# Substitutions in an antibody Fv modelled against a Streptomyces ferredoxin

The starting design is an antibody Fv that sits mainly on two loops of a Streptomyces ferredoxin. Nothing here has been assayed: all structures and effects on binding are a model's predictions.

Target: MSGRPDADRDTSAAAPESGAGTQTWRVRVDATACMGTGICAGVAPGRFRVRDGVSHPTDEFVPPTQQVVDAAESCPLEAISVTHRDTGARIAPEE

Starting design: VH: QVQLVQSGAEVKKPGASVKVSCKAFGYTFTEFHIHWVRQAPGQGLEWVGWINPGLGITNYAQKFQGRVTMTRDTSISTAYMELSRLRSDDTAVYYCARIADGESGFAIWGQGTMVTVSS VL: DIQMTQSPSSVSASVGDRVTIACRASESVRNWLNWYQQRPGKAPQLLIYAASNLQSGVPSRFSGSGSGTDFTLTINSLQPEDFATYYCQQVSRYSLTFGGGTKLEIK

Structure prediction before any mutation:
Amino acid sequence: MSGRPDADRDTSAAAPESGAGTQTWRVRVDATACMGTGICAGVAPGRFRVRDGVSHPTDEFVPPTQQVVDAAESCPLEAISVTHRDTGARIAPEE
Amino acid sequence: QVQLVQSGAEVKKPGASVKVSCKAFGYTFTEFHIHWVRQAPGQGLEWVGWINPGLGITNYAQKFQGRVTMTRDTSISTAYMELSRLRSDDTAVYYCARIADGESGFAIWGQGTMVTVSS
Amino acid sequence: DIQMTQSPSSVSASVGDRVTIACRASESVRNWLNWYQQRPGKAPQLLIYAASNLQSGVPSRFSGSGSGTDFTLTINSLQPEDFATYYCQQVSRYSLTFGGGTKLEIK
């Protein structure tokens, strides 16, 4: 008895995506590549924190933010990756 | 004062293993990687790998994969590098080193440990 | 791994001279290139990180330049304590490889 049919929904106009649509970038750090320099936390304050010698994004999903691109481009071993949340396309660092 | 202090010189025969220690002082040991770098007599510097003491994650140079093991004991702020199946060309001074915060270079070095491998 | 080639392998110079040492990478390392000085019997000492940033306590007669694959360490007005071996190191990709070194000797 799992699948009750969806209740009829008003489909006359679809509401725009909520605020979740503005956090379209995914930020990740590869702990096996991170040197722990701390440069990312300096370049993008509030977006990264170094803990136990490894950088961690404060939030995995962020709005498009130049400081986050700058941090990824400034990482020595390219441990930071920034991708589109819904497509996976690379935003930073550039190849 | 931030300082890395290494164990004393070792003499080994081919086929044996050696374990060098690197004790950290003056900072929170788990916050920085410990790198290992070696230098054969009269030769250049060669990066061996790193260990992240907080997580235990390691990264080894390809040349040493399968022969090197890096470990640590966070209770005594000490990192270790063990090299197995020694051969004469493993004779070198082995250094541990660490970056400074916000920098990409190895600003802090241990005094070095001479490892001699001879028949 | 990225190959790091230093030139020259040795150089003789006099106190007061200006010396340049070259380091070339087999592929781009962006600006992630460090320079070290090593005196006989001592551990290396960091001079320059990220191509051009002078480490704290290093005299201003040392400077670094370059990006990508070609880098230069310059020592202006050599002092007696500068006669040592110099190593470059990349920290951009893969293993953190060093150059073969340049020995600077008194003429």

Binder residues carry H: (heavy chain) or L: (light chain), target residues have no prefix, and numbering is sequential along each chain. The heavy chain covers Ala31 to Thr37 and reaches Asp52 and Val54, while the light chain meets Ile39 and Glu73 to Glu78.

## 1. H:Gly102 to Asn, H:Glu103 to Phe

In CDR-H3, H:Gly102 shares a backbone hydrogen bond with Thr37, which H:Glu103 only grazes. Introduced into the starting design, the pair produces a large predicted loss in binding and is discarded. No reliable pose emerges; the loop may lack room or need glycine's flexibility.

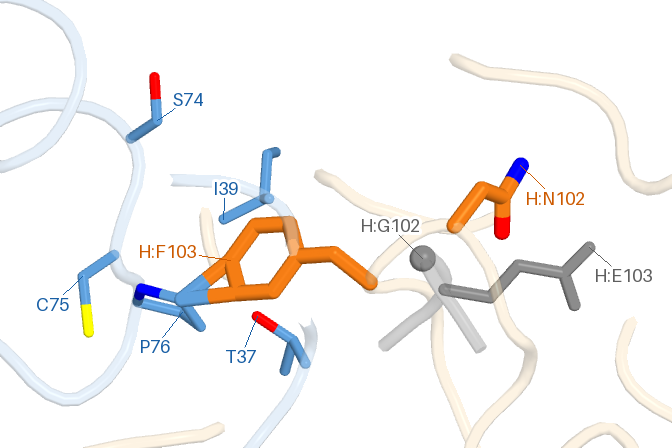
H:Gly102 to Asn and H:Glu103 to Phe (old side chains gray, new orange), near the target's Thr37, Ile39 and Pro76 (blue). Throughout, dashed lines are the polar contacts of just the one model drawn; a bond that most other predictions lack is treated as absent in the text.

## 2. H:Ile57 to Leu

H:Ile57, in CDR-H2, rests against Ala31 and Thr32. Leucine keeps predicted affinity near baseline, so the starting design stays. It retains only the Ala31 contact, suggesting that packing on Thr32 from here matters little.

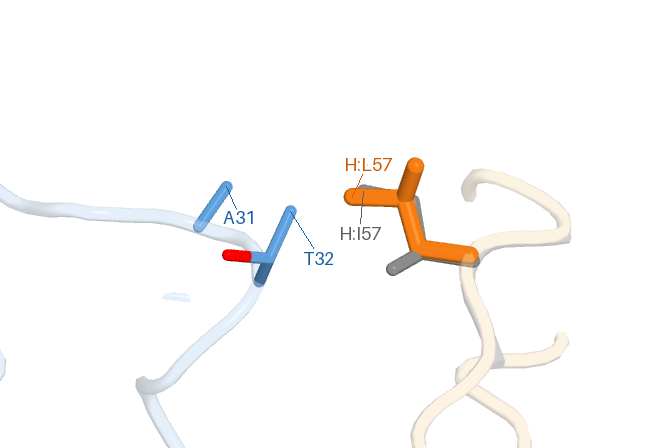
H:Ile57 to Leu, beside Ala31 and Thr32.

## 3. H:Ile57 to Leu, H:Asp101 to Phe

The same leucine accompanies a substitution at H:Asp101, which brushes Thr37 from CDR-H3. In the model, the pair seems to help binding greatly, and both are kept. H:Phe101 lies against Gly38 and Val50, while H:Leu57 meets Ala31 and several other contacts shift. Since leucine alone is neutral, the gain probably comes from the ring covering a nonpolar patch poorly suited to aspartate.

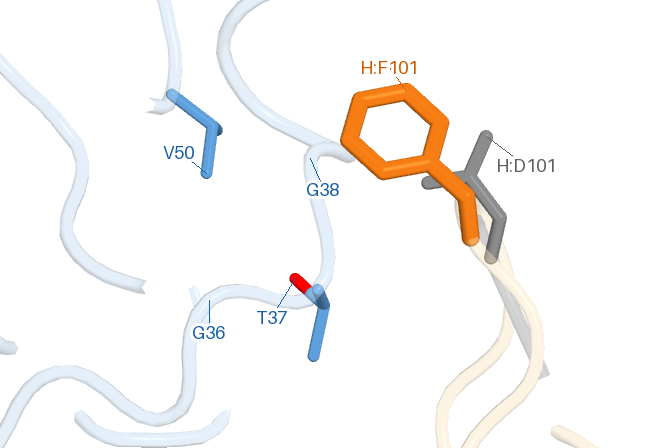
H:Asp101 to Phe, with Thr37, Gly38 and Val50.

## 4. H:Glu31 to Arg

H:Glu31, in CDR-H1, hydrogen-bonds to the Asp52 backbone despite their like charges. The predicted result is poorer binding, and the candidate is dropped. Arginine merely skims Asp52 and Gly53, apparently giving up the bond without gaining a salt bridge.

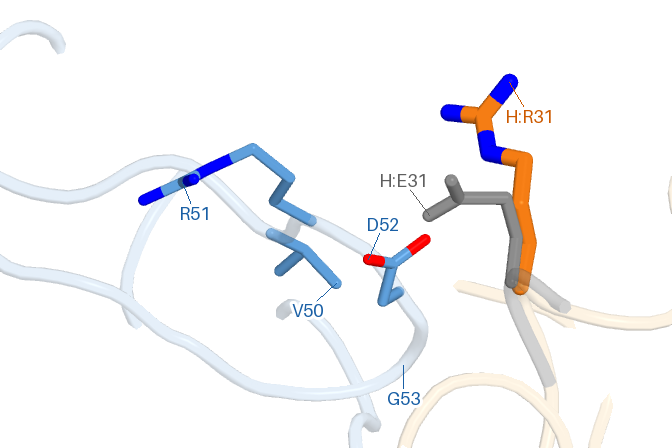
H:Glu31 to Arg, near Asp52 and Gly53.

## 5. H:Asn52 to Gly

H:Asn52, in CDR-H2, also bonds to the Asp52 backbone. With glycine, the target is expected to be held more tightly, and this becomes the best design so far. Glycine makes no lasting contact, but H:Trp50 shifts from Thr32 onto Ala33, Met35 and Leu77. Removing the side chain may let the loop settle better.

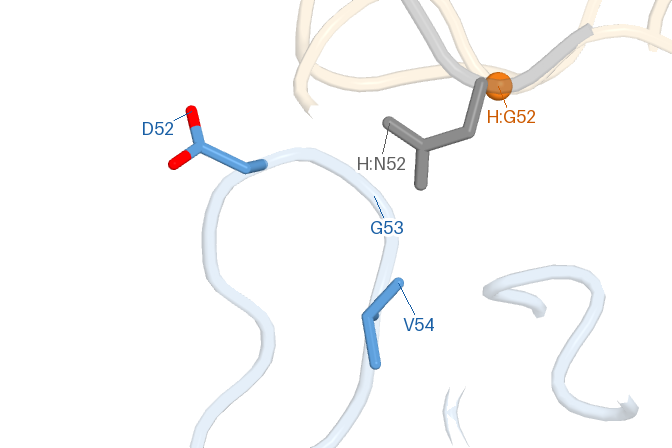
H:Asn52 to Gly, opposite Asp52, Gly53 and Val54.

## 6. H:His33 to Trp

H:His33, in CDR-H1, bonds to the Cys34 backbone and leans on Met35. Placed in the best design so far, tryptophan produces a large computed loss and is rejected. The complex has no dependable pose, perhaps because the larger ring cannot fit.

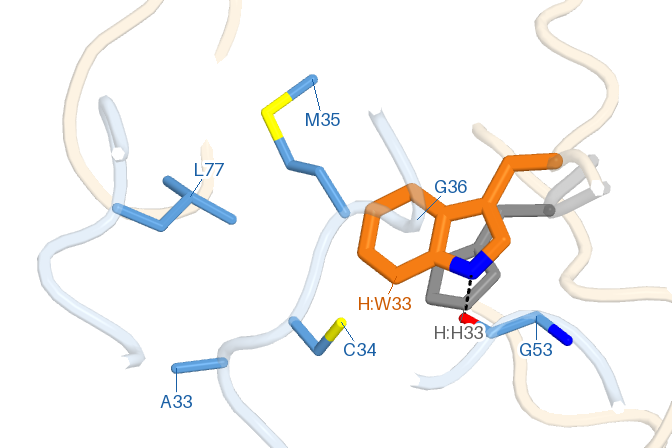
H:His33 to Trp, with Cys34, Met35 and Gly53.

## 7. L:Asn31 to Ile

L:Asn31, in CDR-L1, has no persistent contact with the target. Relative to the best design so far, isoleucine raises predicted affinity and is carried forward. It too stays clear of the target, so contacts do not explain the gain.

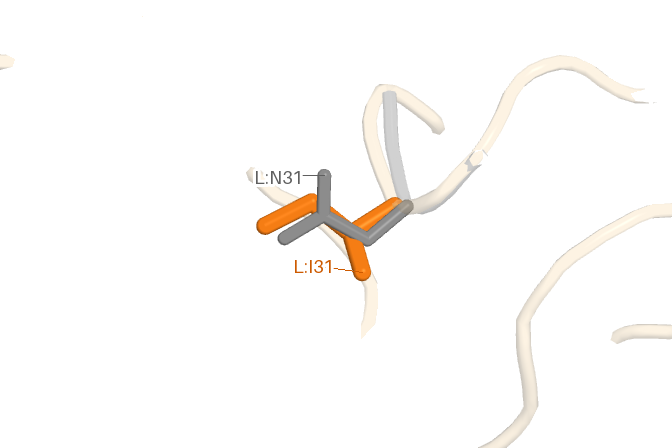
L:Asn31 to Ile, with no target residue near enough to draw.

## 8. H:His33 to Arg

H:His33 now touches Gly53 as well as Cys34 and Met35. Arginine seems to hurt modelled binding severely, so histidine stays. Again no trustworthy pose results. Since both an aromatic and a flexible replacement fare badly, the site probably needs histidine's compact shape and bonding geometry.

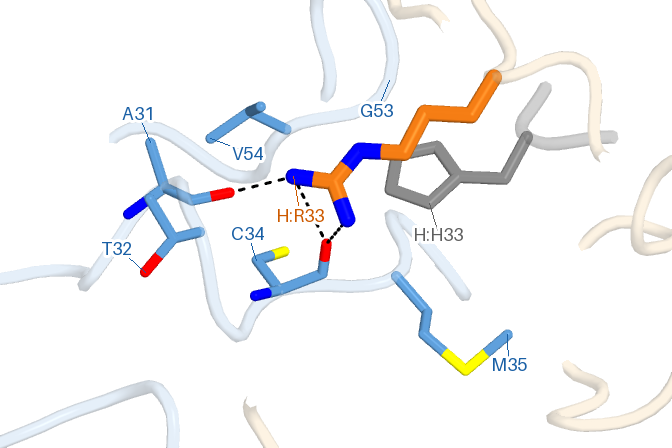
H:His33 to Arg, among Cys34, Met35 and Gly53.

## 9. H:His35 to Tyr, L:Ser92 to Leu, L:Arg93 to Tyr

H:His35 grazes Met35; in CDR-L3, L:Ser92 brushes Pro76 and Leu77, and L:Arg93 forms a salt bridge with Glu78. The net prediction is much poorer binding, and none is kept. H:Tyr35 packs against Met35 and L:Leu92 against Glu78, while L:Tyr93 scarcely reaches Leu77. The salt bridge disappears, as does H:Trp50's packing on Ala33, Met35 and Leu77; either loss could contribute.

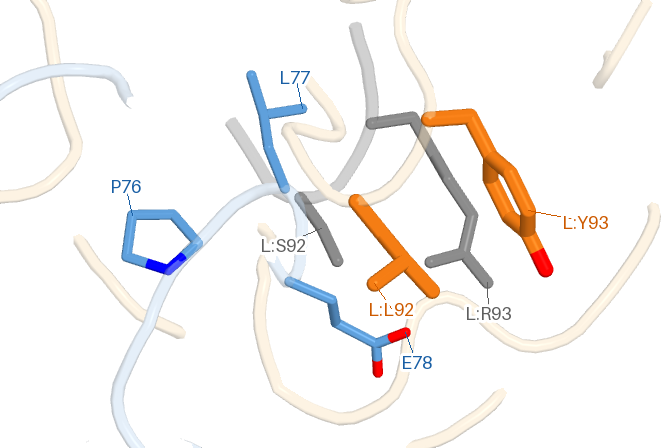
L:Ser92 to Leu and L:Arg93 to Tyr, beside Pro76, Leu77 and Glu78.

## 10. H:Trp50 to Val, L:Tyr94 to Leu

H:Trp50, in CDR-H2, spans Ala33, Cys34, Met35 and Leu77, whereas L:Tyr94 in CDR-L3 has no stable contact. Should both substitutions be adopted, the target is predicted to be held far more weakly, so neither is kept. L:Leu94 reaches Leu77, but H:Val50 loses touch with the target. Removal of the broad indole is the likely cause, though it is not tested alone.

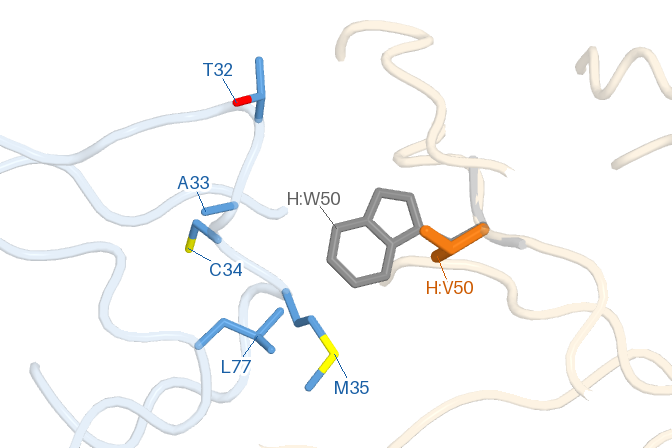
H:Trp50 to Val, facing Ala33, Cys34, Met35 and Leu77.

## 11. H:Glu31 to Asp, H:Ala100 to Arg, L:Ser95 to Pro

H:Glu31 now only grazes Gly53, and neither H:Ala100 (CDR-H3) nor L:Ser95 (CDR-L3) steadily engages the target. Together the substitutions produce a predicted gain, and all are retained. Their own contacts are unchanged, but H:Asn59 and L:Tyr94 gain hydrogen bonds to the backbones of Thr32 and Ala33, respectively, and H:Trp50 returns to Thr32. The effect may arise through loop shape, and no single substitution can be credited.

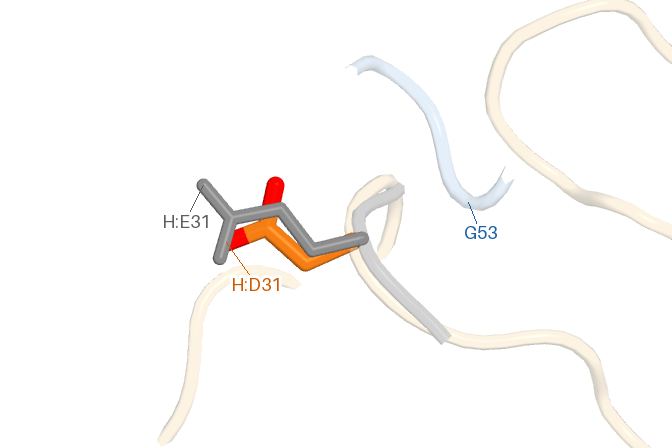
H:Glu31 to Asp, near Gly53.

## 12. H:Phe101 to Trp, L:Leu96 to Phe

H:Phe101 covers Gly38 and Val50, while L:Leu96 in CDR-L3 skims Met35 and Leu77. The pair leaves computed affinity about level and is not adopted. H:Trp101 adds Thr37 and L:Phe96 presses on Met35 and Leu77, but L:Arg30 loses its bond to Glu73, possibly offsetting the extra packing.

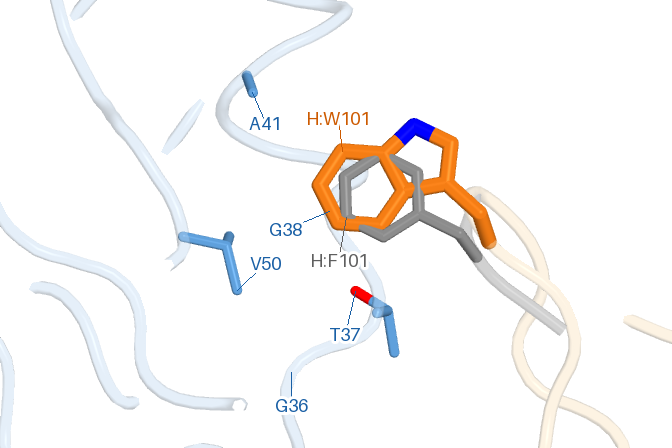
H:Phe101 to Trp, with Thr37, Gly38 and Val50.

## 13. L:Tyr94 to Val

L:Tyr94 now bonds to the Ala33 backbone and lies against Ala33 and Leu77. Valine seems not to matter for predicted binding, and tyrosine remains. Valine hardly reaches Leu77, but other contacts may compensate: H:Thr30 gains a backbone bond with Gly53, and H:Trp50 moves onto Ala33 and Met35.

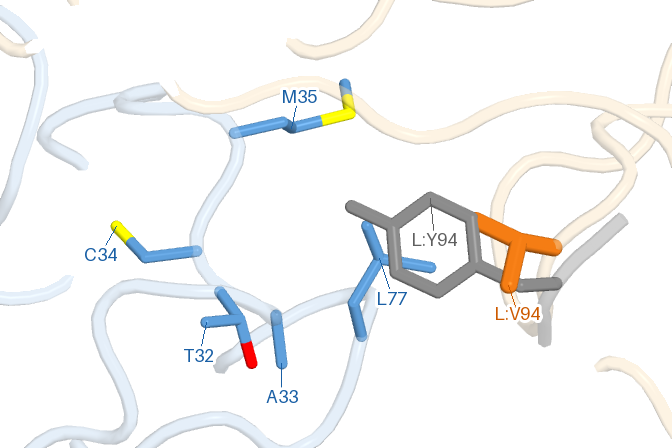
L:Tyr94 to Val, beside Ala33 and Leu77.

## 14. H:Asn59 to Leu, L:Trp32 to Tyr

H:Asn59 (CDR-H2) bonds to the Thr32 backbone, and L:Trp32 (CDR-L1) covers Ile39, Ser74 and Pro76. The modelled verdict is poorer binding, and both substitutions are dropped. Leucine cannot make that bond; tyrosine keeps Pro76 and bonds to the Ser74 backbone but gives up Ile39. Either loss may be responsible.

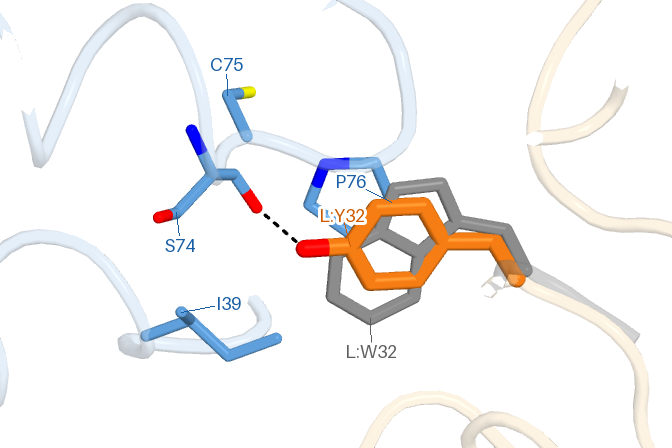
L:Trp32 to Tyr, with Ile39, Ser74 and Pro76.

## 15. H:Thr30 to Val, H:Leu55 to Tyr, L:Tyr94 to Phe

H:Thr30 brushes Asp52 and Gly53, H:Leu55 brushes Asp52 and Val54, and L:Tyr94 engages Ala33 and Leu77. With all three replaced, the target is expected to be held about equally tightly, so the design is left unchanged. H:Val30 remains peripheral, H:Tyr55 packs against Asp52 and Val54 and bonds to His56, and H:Phe94's light-chain counterpart in this exchange is a lost bond: L:Phe94 keeps its packing but lacks the hydroxyl that reaches Ala33. Gains and losses may cancel.

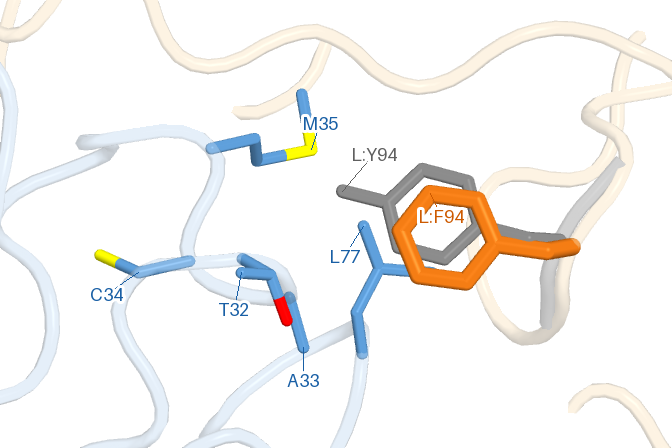
L:Tyr94 to Phe, beside Ala33 and Leu77.

## 16. H:Ile99 to Arg

H:Ile99, in CDR-H3, rests on Thr37. Introduced into the best design so far, arginine produces a large predicted loss and is rejected. It contacts Met35 and Thr37 and bonds to the Met35 and Gly36 backbones, so contacts alone do not explain the result; burying its charge may cost more than those bonds return.

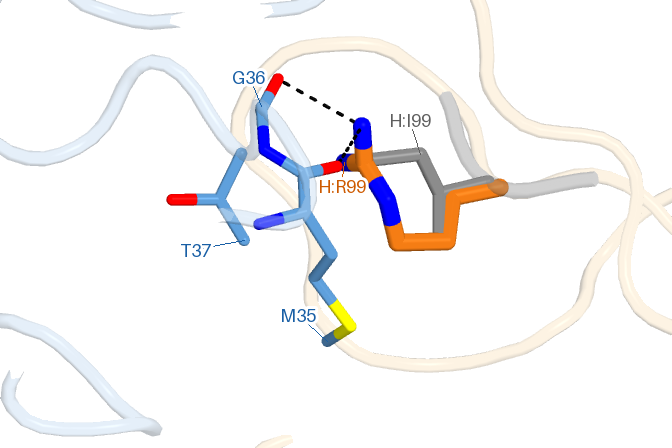
H:Ile99 to Arg, with Met35, Gly36 and Thr37.

## The final design and what the target favors

The best design overall is candidate 11, predicted to bind far better than the start, with a confidently modelled interface. It carries H:Asp31, H:Gly52, H:Leu57, H:Arg100, H:Phe101, L:Ile31 and L:Pro95.

Final design: VH: QVQLVQSGAEVKKPGASVKVSCKAFGYTFTDFHIHWVRQAPGQGLEWVGWIGPGLGLTNYAQKFQGRVTMTRDTSISTAYMELSRLRSDDTAVYYCARIRFGESGFAIWGQGTMVTVSS VL: DIQMTQSPSSVSASVGDRVTIACRASESVRIWLNWYQQRPGKAPQLLIYAASNLQSGVPSRFSGSGSGTDFTLTINSLQPEDFATYYCQQVSRYPLTFGGGTKLEIK

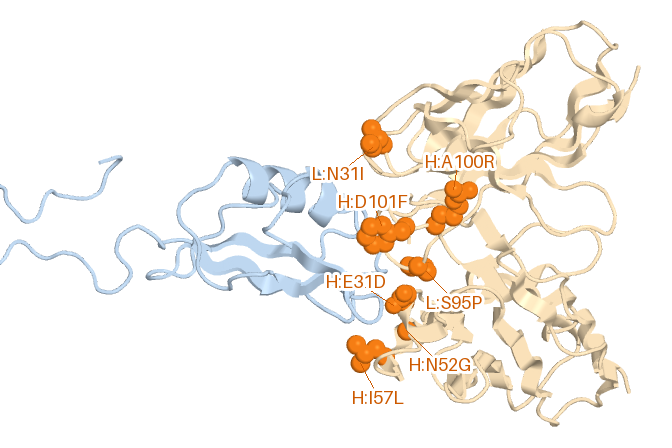
The final complex, with the target pale blue, the binder pale orange and side chains that differ from the start as orange spheres.

The predictions favor hydrogen bonds to the target's exposed backbone, flanked by nonpolar packing. At the center they favor compact H:His33 on Cys34, broad H:Trp50 alongside, and hydrophobic H:Ile99 and small H:Gly102 on Thr37. An aromatic ring at H:101 suits Gly38 and Val50, and glycine is preferred to asparagine at H:52. H:Asn59, L:Arg30 and L:Trp32 extend the interface, although, like H:Trp50 and H:Gly102, they are never varied alone.

Positions H:57 and L:94 appear more forgiving. The predictions disfavor larger residues at H:33 and arginine at H:31 or H:99; less directly, they warn against adding bulk at H:102 and H:103 or shrinking either interface tryptophan.